Shaping a minibinder for hypoxanthine phosphoribosyltransferase

A methionine on one strand of the target sits among several binder side chains, with a tyrosine-bearing loop on one side and a helix on the other. The target is a bacterial hypoxanthine phosphoribosyltransferase, a purine salvage enzyme, and the binder has 66 residues and three helices. Every structure and binding outcome here is computed, with nothing measured.

Target sequence: MQISRLKPVISDDEIKTAVKKLADEIRRDYLDKHPVLIGILKGSFMFLSDLIKELDAPVKIDFIRAASYGSDDYSSGKVMLTKDIDMSIKGMDVLVVEDIVDTGYTLQFIINRIKTQMPSSIKVCSLMDRPEKRTAAVKVDYAGFRLNKDVGFVVGYGLDYNEDYRYLHGIYEMVT

Starting binder: GITLAEWVKEQIAQGKSDEQIIDNLEINFRTNQAVEETMGPPGDPWTEEDYQRDLKELKELLKEFR

Here is the predicted structure of the unmutated complex.
Amino acid sequence: MQISRLKPVISDDEIKTAVKKLADEIRRDYLDKHPVLIGILKGSFMFLSDLIKELDAPVKIDFIRAASYGSDDYSSGKVMLTKDIDMSIKGMDVLVVEDIVDTGYTLQFIINRIKTQMPSSIKVCSLMDRPEKRTAAVKVDYAGFRLNKDVGFVVGYGLDYNEDYRYLHGIYEMVT
Amino acid sequence: GITLAEWVKEQIAQGKSDEQIIDNLEINFRTNQAVEETMGPPGDPWTEEDYQRDLKELKELLKEFR
Repeated sequence: MQISRLKPVISDDEIKTAVKKLADEIRRDYLDKHPVLIGILKGSFMFLSDLIKELDAPVKIDFIRAASYGSDDYSSGKVMLTKDIDMSIKGMDVLVVEDIVDTGYTLQFIINRIKTQMPSSIKVCSLMDRPEKRTAAVKVDYAGFRLNKDVGFVVGYGLDYNEDYRYLHGIYEMVT
Repeated sequence: GITLAEWVKEQIAQGKSDEQIIDNLEINFRTNQAVEETMGPPGDPWTEEDYQRDLKELKELLKEFR
């Protein structure tokens, strides 16, 4: 069944303004540090791209991807890295870049994985934060927008439903 | 969600050696343990017995897919 009516939530212009503001904040905090920005695939890729252009400063980038792990026989609800970072981050300042943080469970997994590689620091930047849905203890250090928990499933600007809608310039709520 | 077989196929497609794939399964197991310790008891923990079972299956999958 295809129910595809999209209700605007955040416009392209609002995103541009938020990305510029986030870039200003991050630039101030990381003056002379040259952090590694680690994008969580696939949803964060557009945000990461626009963010590094606005930062307009030397940074390194890498990517990580995780999925929920299902076993036919023995376990459920665990996380598997499907793509880990490629570069060494020991002693580096790390900024994890996410598209949206709801429960924070996957983000907690990724933070714990990154911690084992002994970076100097870890902080989190997310385009959208939904702290009312938070179950994990993770903190979002830089958030573009705070979404009300009543907003439903969102797509656009890199976020998808079954790989569709990633190309949309803004954030839309899928209405069924 | 991803199954162990799907995950192994992706690791192979990325050019990982058998040793790297085995090491990556252990990394995933230990990272999930750390999350469980941080967030308290979740649903079904990934026990040492479960990990050893998954490791045995992984080795069989490597023989099949290689």

Each trial mutates the reference, meaning the best design so far. Mutations are always in the binder.

Trial 1. Binder Glu36, in the second helix, has no lasting hold on the target. True or false: compared with the reference, E36N changes binding very little.

Prediction: false; binding improves, and E36N enters the reference. Asn36 grazes target Gly77 and Tyr105, while binder Asp44 gains a salt bridge to target Lys78 and binder Asp54 settles against target Tyr69. A shorter, neutral side chain may let the surrounding surfaces fit better.

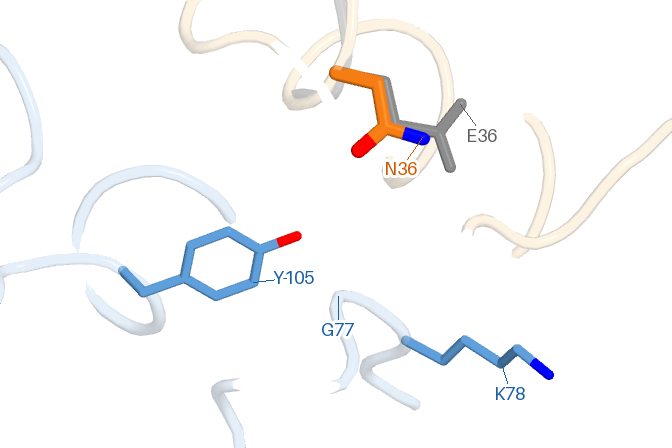
E36N near target Gly77, Lys78 and Tyr105, with the old side chain gray, the new one orange and the target's residues blue. Each close-up shows one of several predicted models, with close polar atoms joined by dashes; a bond that most other predictions lack is treated as absent in the text.

Trial 2. Binder Ala34, in the same helix, brushes target Asn112. Does A34I reduce affinity for the target?

Prediction: no, affinity seems steady, and the reference stays. Isoleucine rests more fully against Asn112, but a polar partner probably offers little reward for extra hydrocarbon.

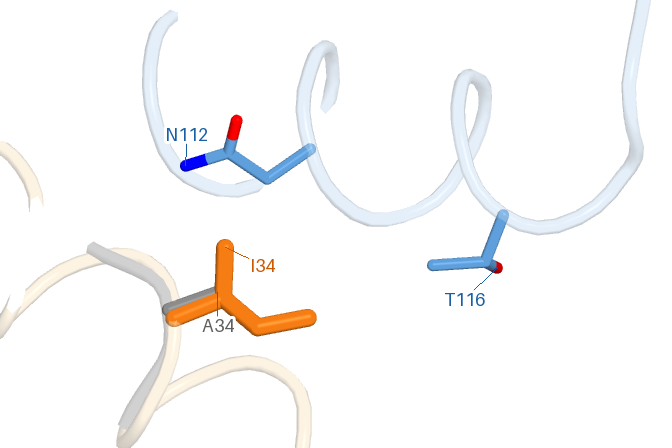
A34I with target Asn112 and Thr116.

Trial 3. Binder Leu25, earlier in that helix, lies against target Met80. In what direction, if any, would L25N move binding?

Prediction: sharply downward, so it is dropped. Asn25 loses Met80, and binder Leu4 and Trp46 both lose target Tyr69. Leucine likely supports a whole hydrophobic cluster that a polar amide cannot hold together.

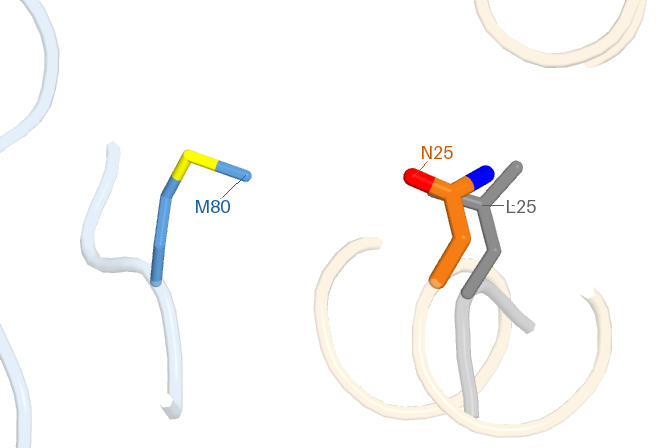
L25N with target Met80.

Trial 4. Binder Glu10, in the first helix, only skims target Arg65 and Thr82 in this reference. True or false: E10R changes binding very little.

Prediction: true, and the reference stands. Arg10 puts a positive charge near Arg65 at no apparent cost, perhaps because both flexible side chains can turn toward water.

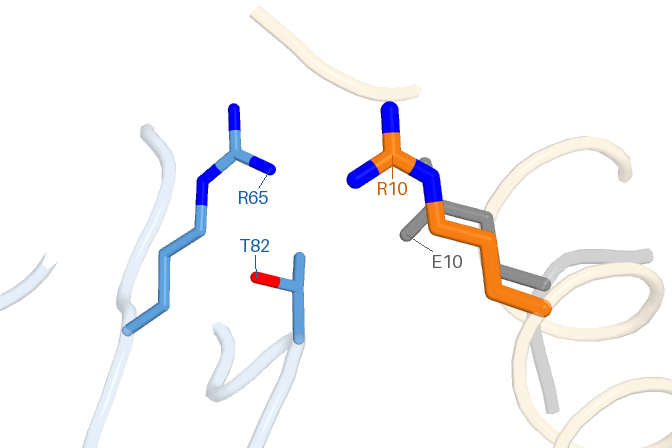
E10R with target Arg65 and Thr82.

Trial 5. Binder Thr3, in the opening loop, grazes target Tyr69. Binder Asn28, in the second helix, contacts target Met80 and hydrogen-bonds to the backbone of Leu81. Do T3Q and N28F together reduce affinity?

Prediction: no, affinity seems unchanged, and neither is kept. Gln3 meets target Gly70, while Phe28 gives up the hydrogen bond and nestles against Met80, Leu81 and Phe109. Added nonpolar contact may offset the lost bond, though the two mutations cannot be separated.

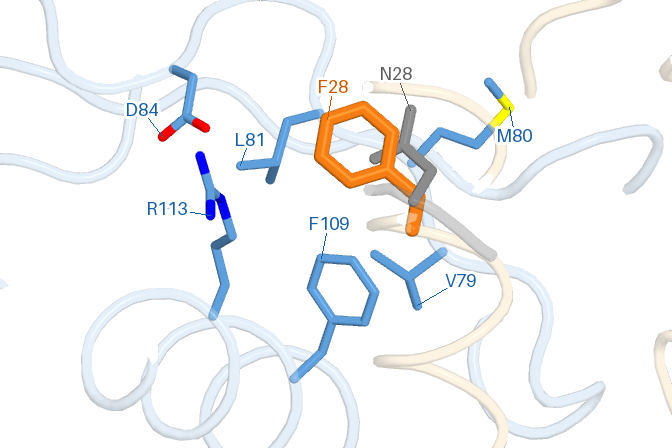
N28F with target Val79, Met80, Leu81, Phe109 and Arg113.

Trial 6. Binder Leu4, in the first helix, leans on target Tyr69. Which way, if any, would L4I move binding?

Prediction: it stays put, as does the reference. Isoleucine keeps the contact, suggesting that either hydrophobic shape suits the ring.

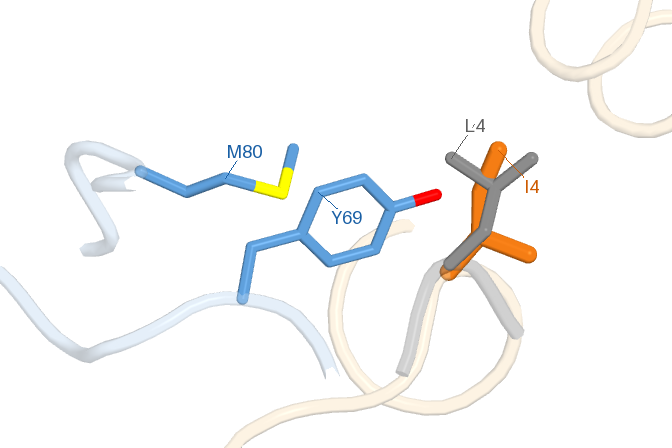
L4I with target Tyr69 and Met80.

Trial 7. Binder Ile2 touches target Ala67 and Met80, and its backbone hydrogen-bonds to those of Ser68 and Gly70. True or false: I2L changes binding very little.

Prediction: true, so isoleucine remains. Leu2 loses the side-chain contacts, and the Asp44 salt bridge goes too, but the backbone bonds survive. They may be what matters most here.

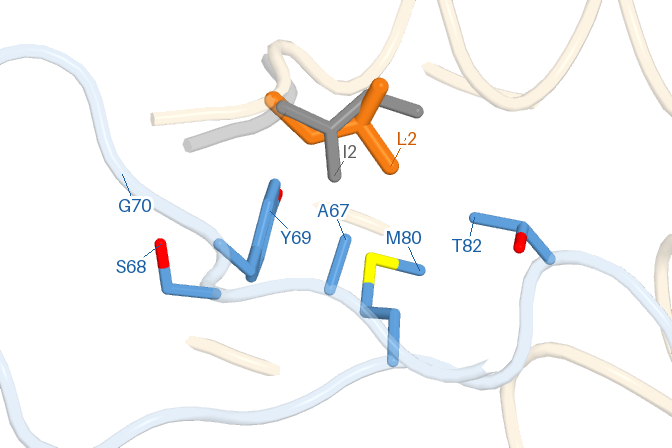
I2L with target Ala67, Ser68, Tyr69, Gly70 and Met80.

Trial 8. Binder Leu25 contacts target Met80, and binder Pro42, in the loop after the second helix, skims target Ser75, Ser76, Gly77 and Tyr105. Do L25W and P42E reduce affinity?

Prediction: yes, affinity seems to fall steeply, and both are discarded. Neither new residue holds on to the target, and binder Val35 and Met39 lose target Tyr105 and Gln108, respectively. Tryptophan may be too bulky, or the loop may need proline's stiffness.

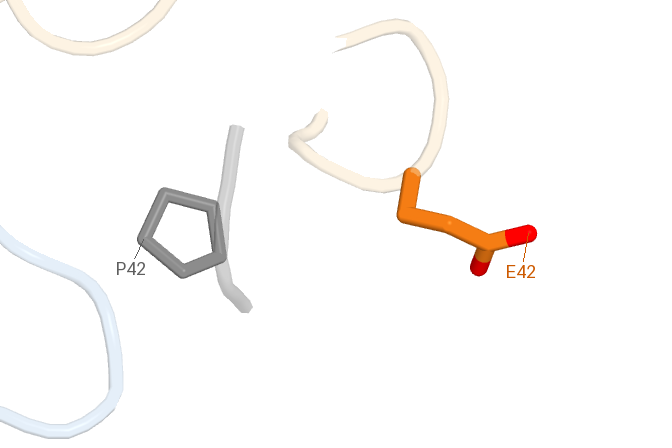
P42E, with the old binder laid onto the new pose and no target residue near enough to draw.

Trial 9. Binder Gln11, in the first helix, brushes target Leu81 and Thr82. Binder Val35, in the second, sits against target Tyr105, Gln108 and Phe109. In what direction, if any, would Q11E with V35A move binding?

Prediction: downward, leaving the reference unchanged. Glu11 loses touch with the target, and Ala35 only grazes Asn112. Uncovering two aromatic rings is a plausible cost, but the new charge may contribute.

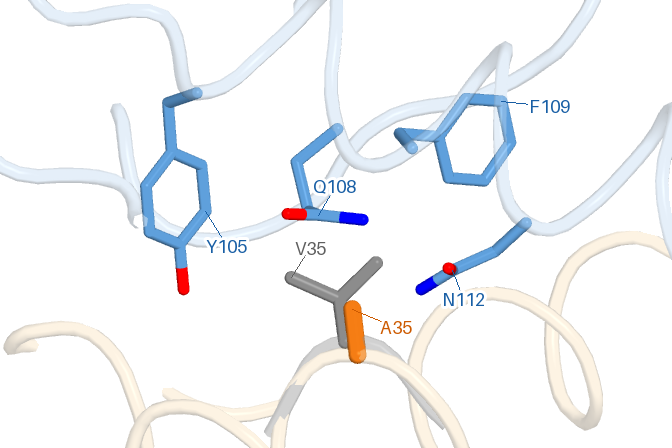
V35A with target Tyr105, Gln108, Phe109 and Asn112.

Trial 10. Binder Asn28 contacts target Met80 and bonds to the Leu81 backbone. True or false: N28S changes binding very little.

Prediction: false; binding improves, and N28S joins the reference. Serine keeps both interactions, and binder Gln11 gains a hydrogen bond to the backbone of target Thr82. Making the same bond with a smaller side chain may let the binder sit closer to the strand.

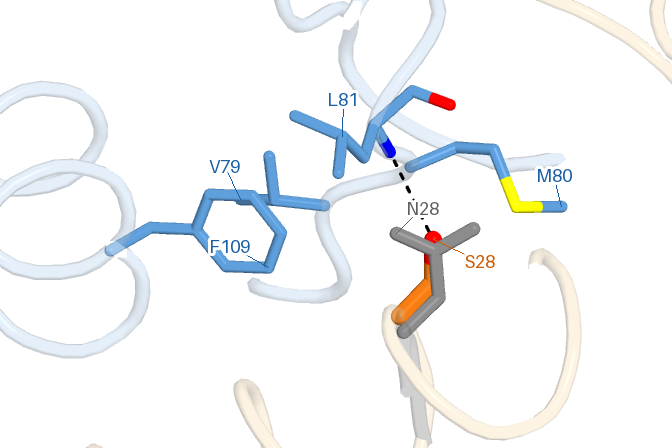
N28S with target Val79, Met80, Leu81 and Phe109.

Trial 11. Binder Glu10 now forms a salt bridge with target Arg65, while binder Ser28 holds target Met80 and Leu81. Do E10D and S28V reduce affinity?

Prediction: yes, affinity seems to decrease, and the pair is set aside. Asp10 keeps the bridge. Val28 touches both residues but cannot bond to the Leu81 backbone, and binder Leu25 loses Met80. Valine is the likelier cause, giving up the bond without phenylalanine's reach to target Phe109.

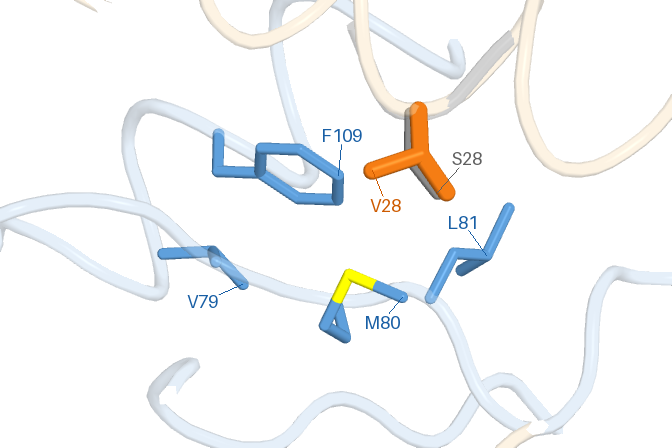
S28V with target Val79, Met80, Leu81 and Phe109.

Trial 12. Binder Gln14, in the first helix, hydrogen-bonds to the backbone of target Thr82. Binder Asp54, in the third, touches and hydrogen-bonds to target Tyr69. Where, if anywhere, would Q14E with D54E move binding?

Prediction: far downward, so neither is kept. Glu54 retains its Tyr69 interactions, but Glu14 loses the backbone bond, and binder Val35 loses target Phe109. Glutamate lacks glutamine's hydrogen-bond donor, which could explain part of the drop.

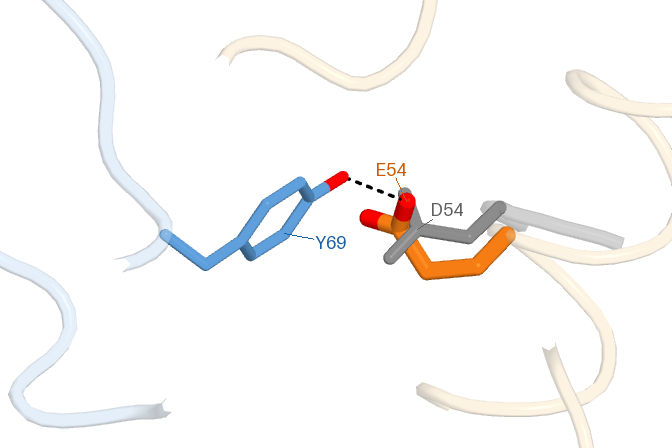
D54E with target Tyr69.

Trial 13. Binder Leu25 rests against target Met80, and binder Ala34 now touches target Asn112 and bonds to it through its own backbone. True or false: L25R with A34P changes binding very little.

Prediction: false; binding deteriorates greatly, and both are dropped. Arg25 still reaches Met80, but Pro34 loses Asn112, and binder Val35 slips from target Gln108 and Phe109. Proline may distort the helix, and a charge may unsettle the hydrophobic cluster.

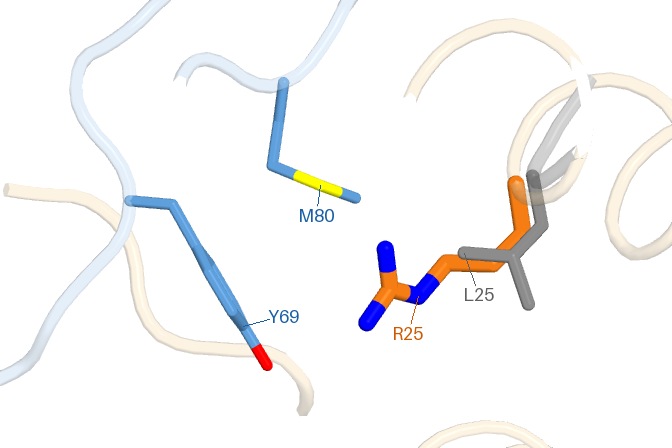
L25R with target Tyr69 and Met80.

Trial 14. Binder Asn32, in the second helix, hydrogen-bonds to the backbone of target Val79 and contacts Val79 and Phe109. Does N32F reduce affinity?

Prediction: yes, affinity seems to drop sharply, so asparagine stays. Phe32 lies against target Gly77 and Lys78 instead. The ring cannot make the backbone bond and probably does not fit the space the amide filled.

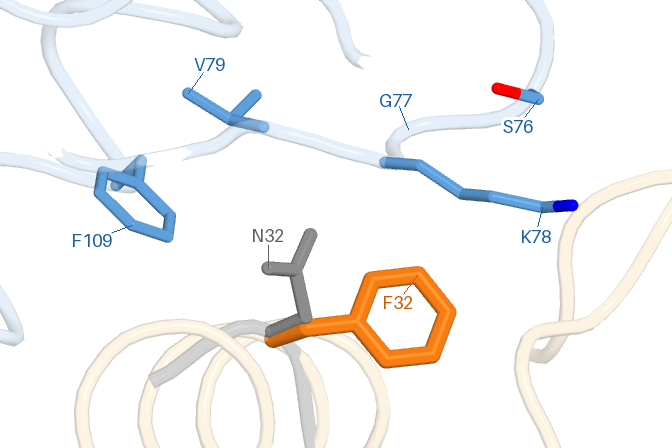
N32F with target Gly77, Lys78, Val79 and Phe109.

Trial 15. Binder Glu10 pairs with target Arg65. In what direction, if any, would E10D alone move binding?

Prediction: no direction, and the reference holds. The shorter acid still makes the salt bridge, which points to S28V as the likely liability in trial 11.

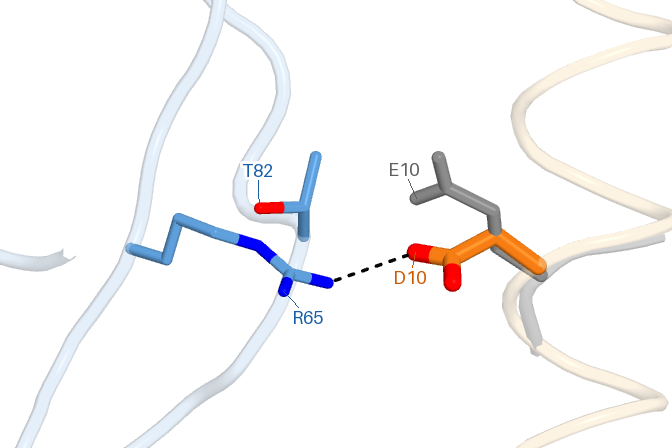
E10D with target Arg65 and Thr82.

Trial 16. With Ser28 in the reference, binder Ala34 both touches and backbone-bonds to target Asn112. True or false: A34I changes binding very little.

Prediction: true, and alanine is retained. Isoleucine keeps the contact without the hydrogen bond, suggesting that this bond contributes little.

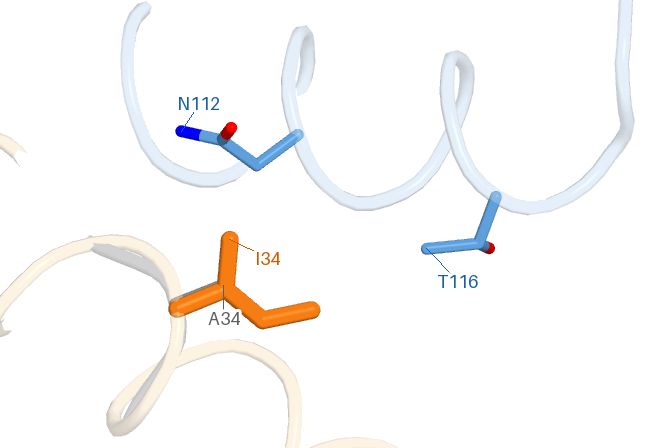
A34I with target Asn112 and Thr116.

Trial 17. In the loop after the second helix, binder Met39 lies against target Tyr105, Gln108 and Ala136, while binder Gly40 has no regular partner. Do M39T and G40P reduce affinity?

Prediction: no, affinity seems to increase, and both enter the reference. Thr39 keeps Tyr105 and Ala136 and hydrogen-bonds to Gln108, while Pro40 grazes Tyr105. Binder Asn36 and Thr38 gain hydrogen bonds to Tyr105 and Gln108, respectively. A stiffer loop may position these polar groups, though neither mutation can be credited alone.

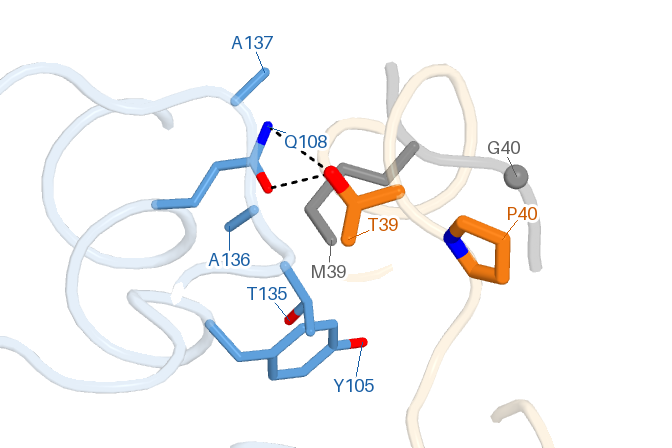
M39T and G40P with target Tyr105, Gln108 and Ala136.

Trial 18. Binder Asp54 touches and hydrogen-bonds to target Tyr69. Which way, if any, would D54E alone move binding?

Prediction: downward, so aspartate stays. Glu54 keeps both interactions, yet binder Val35 and Asn36 lose target Tyr105, and binder Pro41 loses target Gly77. The local contacts do not explain this; the longer side chain may shift how the binder sits.

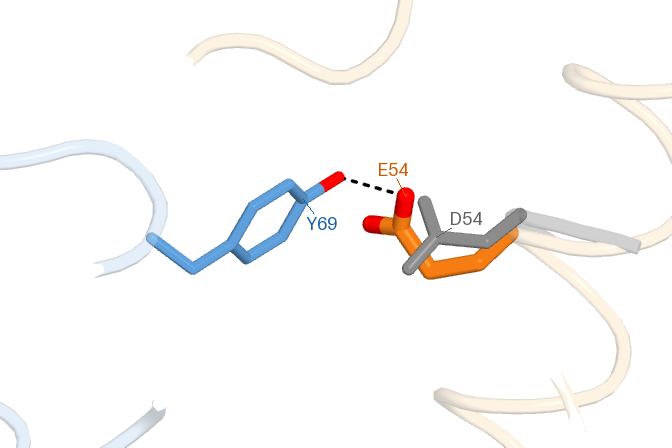
D54E with target Tyr69.

The best design overall comes from trial 17 and carries N28S, E36N, M39T and G40P. It is predicted to bind far better than the starting binder, with a confidently modelled interface.

Final binder: GITLAEWVKEQIAQGKSDEQIIDNLEISFRTNQAVNETTPPPGDPWTEEDYQRDLKELKELLKEFR

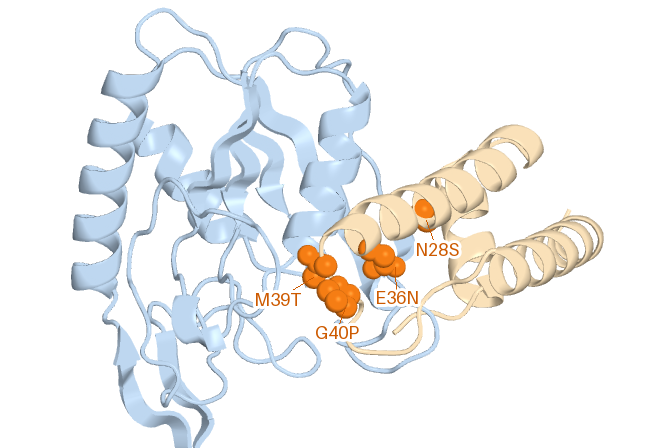
The final complex, with the target pale blue, the binder pale orange and side chains that differ from the start as orange spheres.

The predictions favor a hydrophobic cluster around target Met80 and Tyr69, built from binder Leu4, Trp7, Leu25 and Trp46, with Asp54 bonding to the tyrosine. Beside it, the target's backbone at Val79, Leu81 and Thr82 wants neutral hydrogen-bond partners: binder Asn32, a small Ser28, and Gln11 and Gln14. At target Tyr105, Gln108 and Phe109, they favor binder Val35 for nonpolar cover, flanked by polar Asn36, Thr38 and Thr39 and a proline-rich loop.

Binder positions 2, 4 and 34 accept the aliphatic swaps tried, and position 10 accepts either charge. The computed results argue against asparagine at 25, phenylalanine at 32, glutamate at 54 and probably valine at 28. With less certainty, since they came in pairs, they also discourage tryptophan or arginine at 25, proline at 34, alanine at 35 and glutamate at 11, 14 or 42.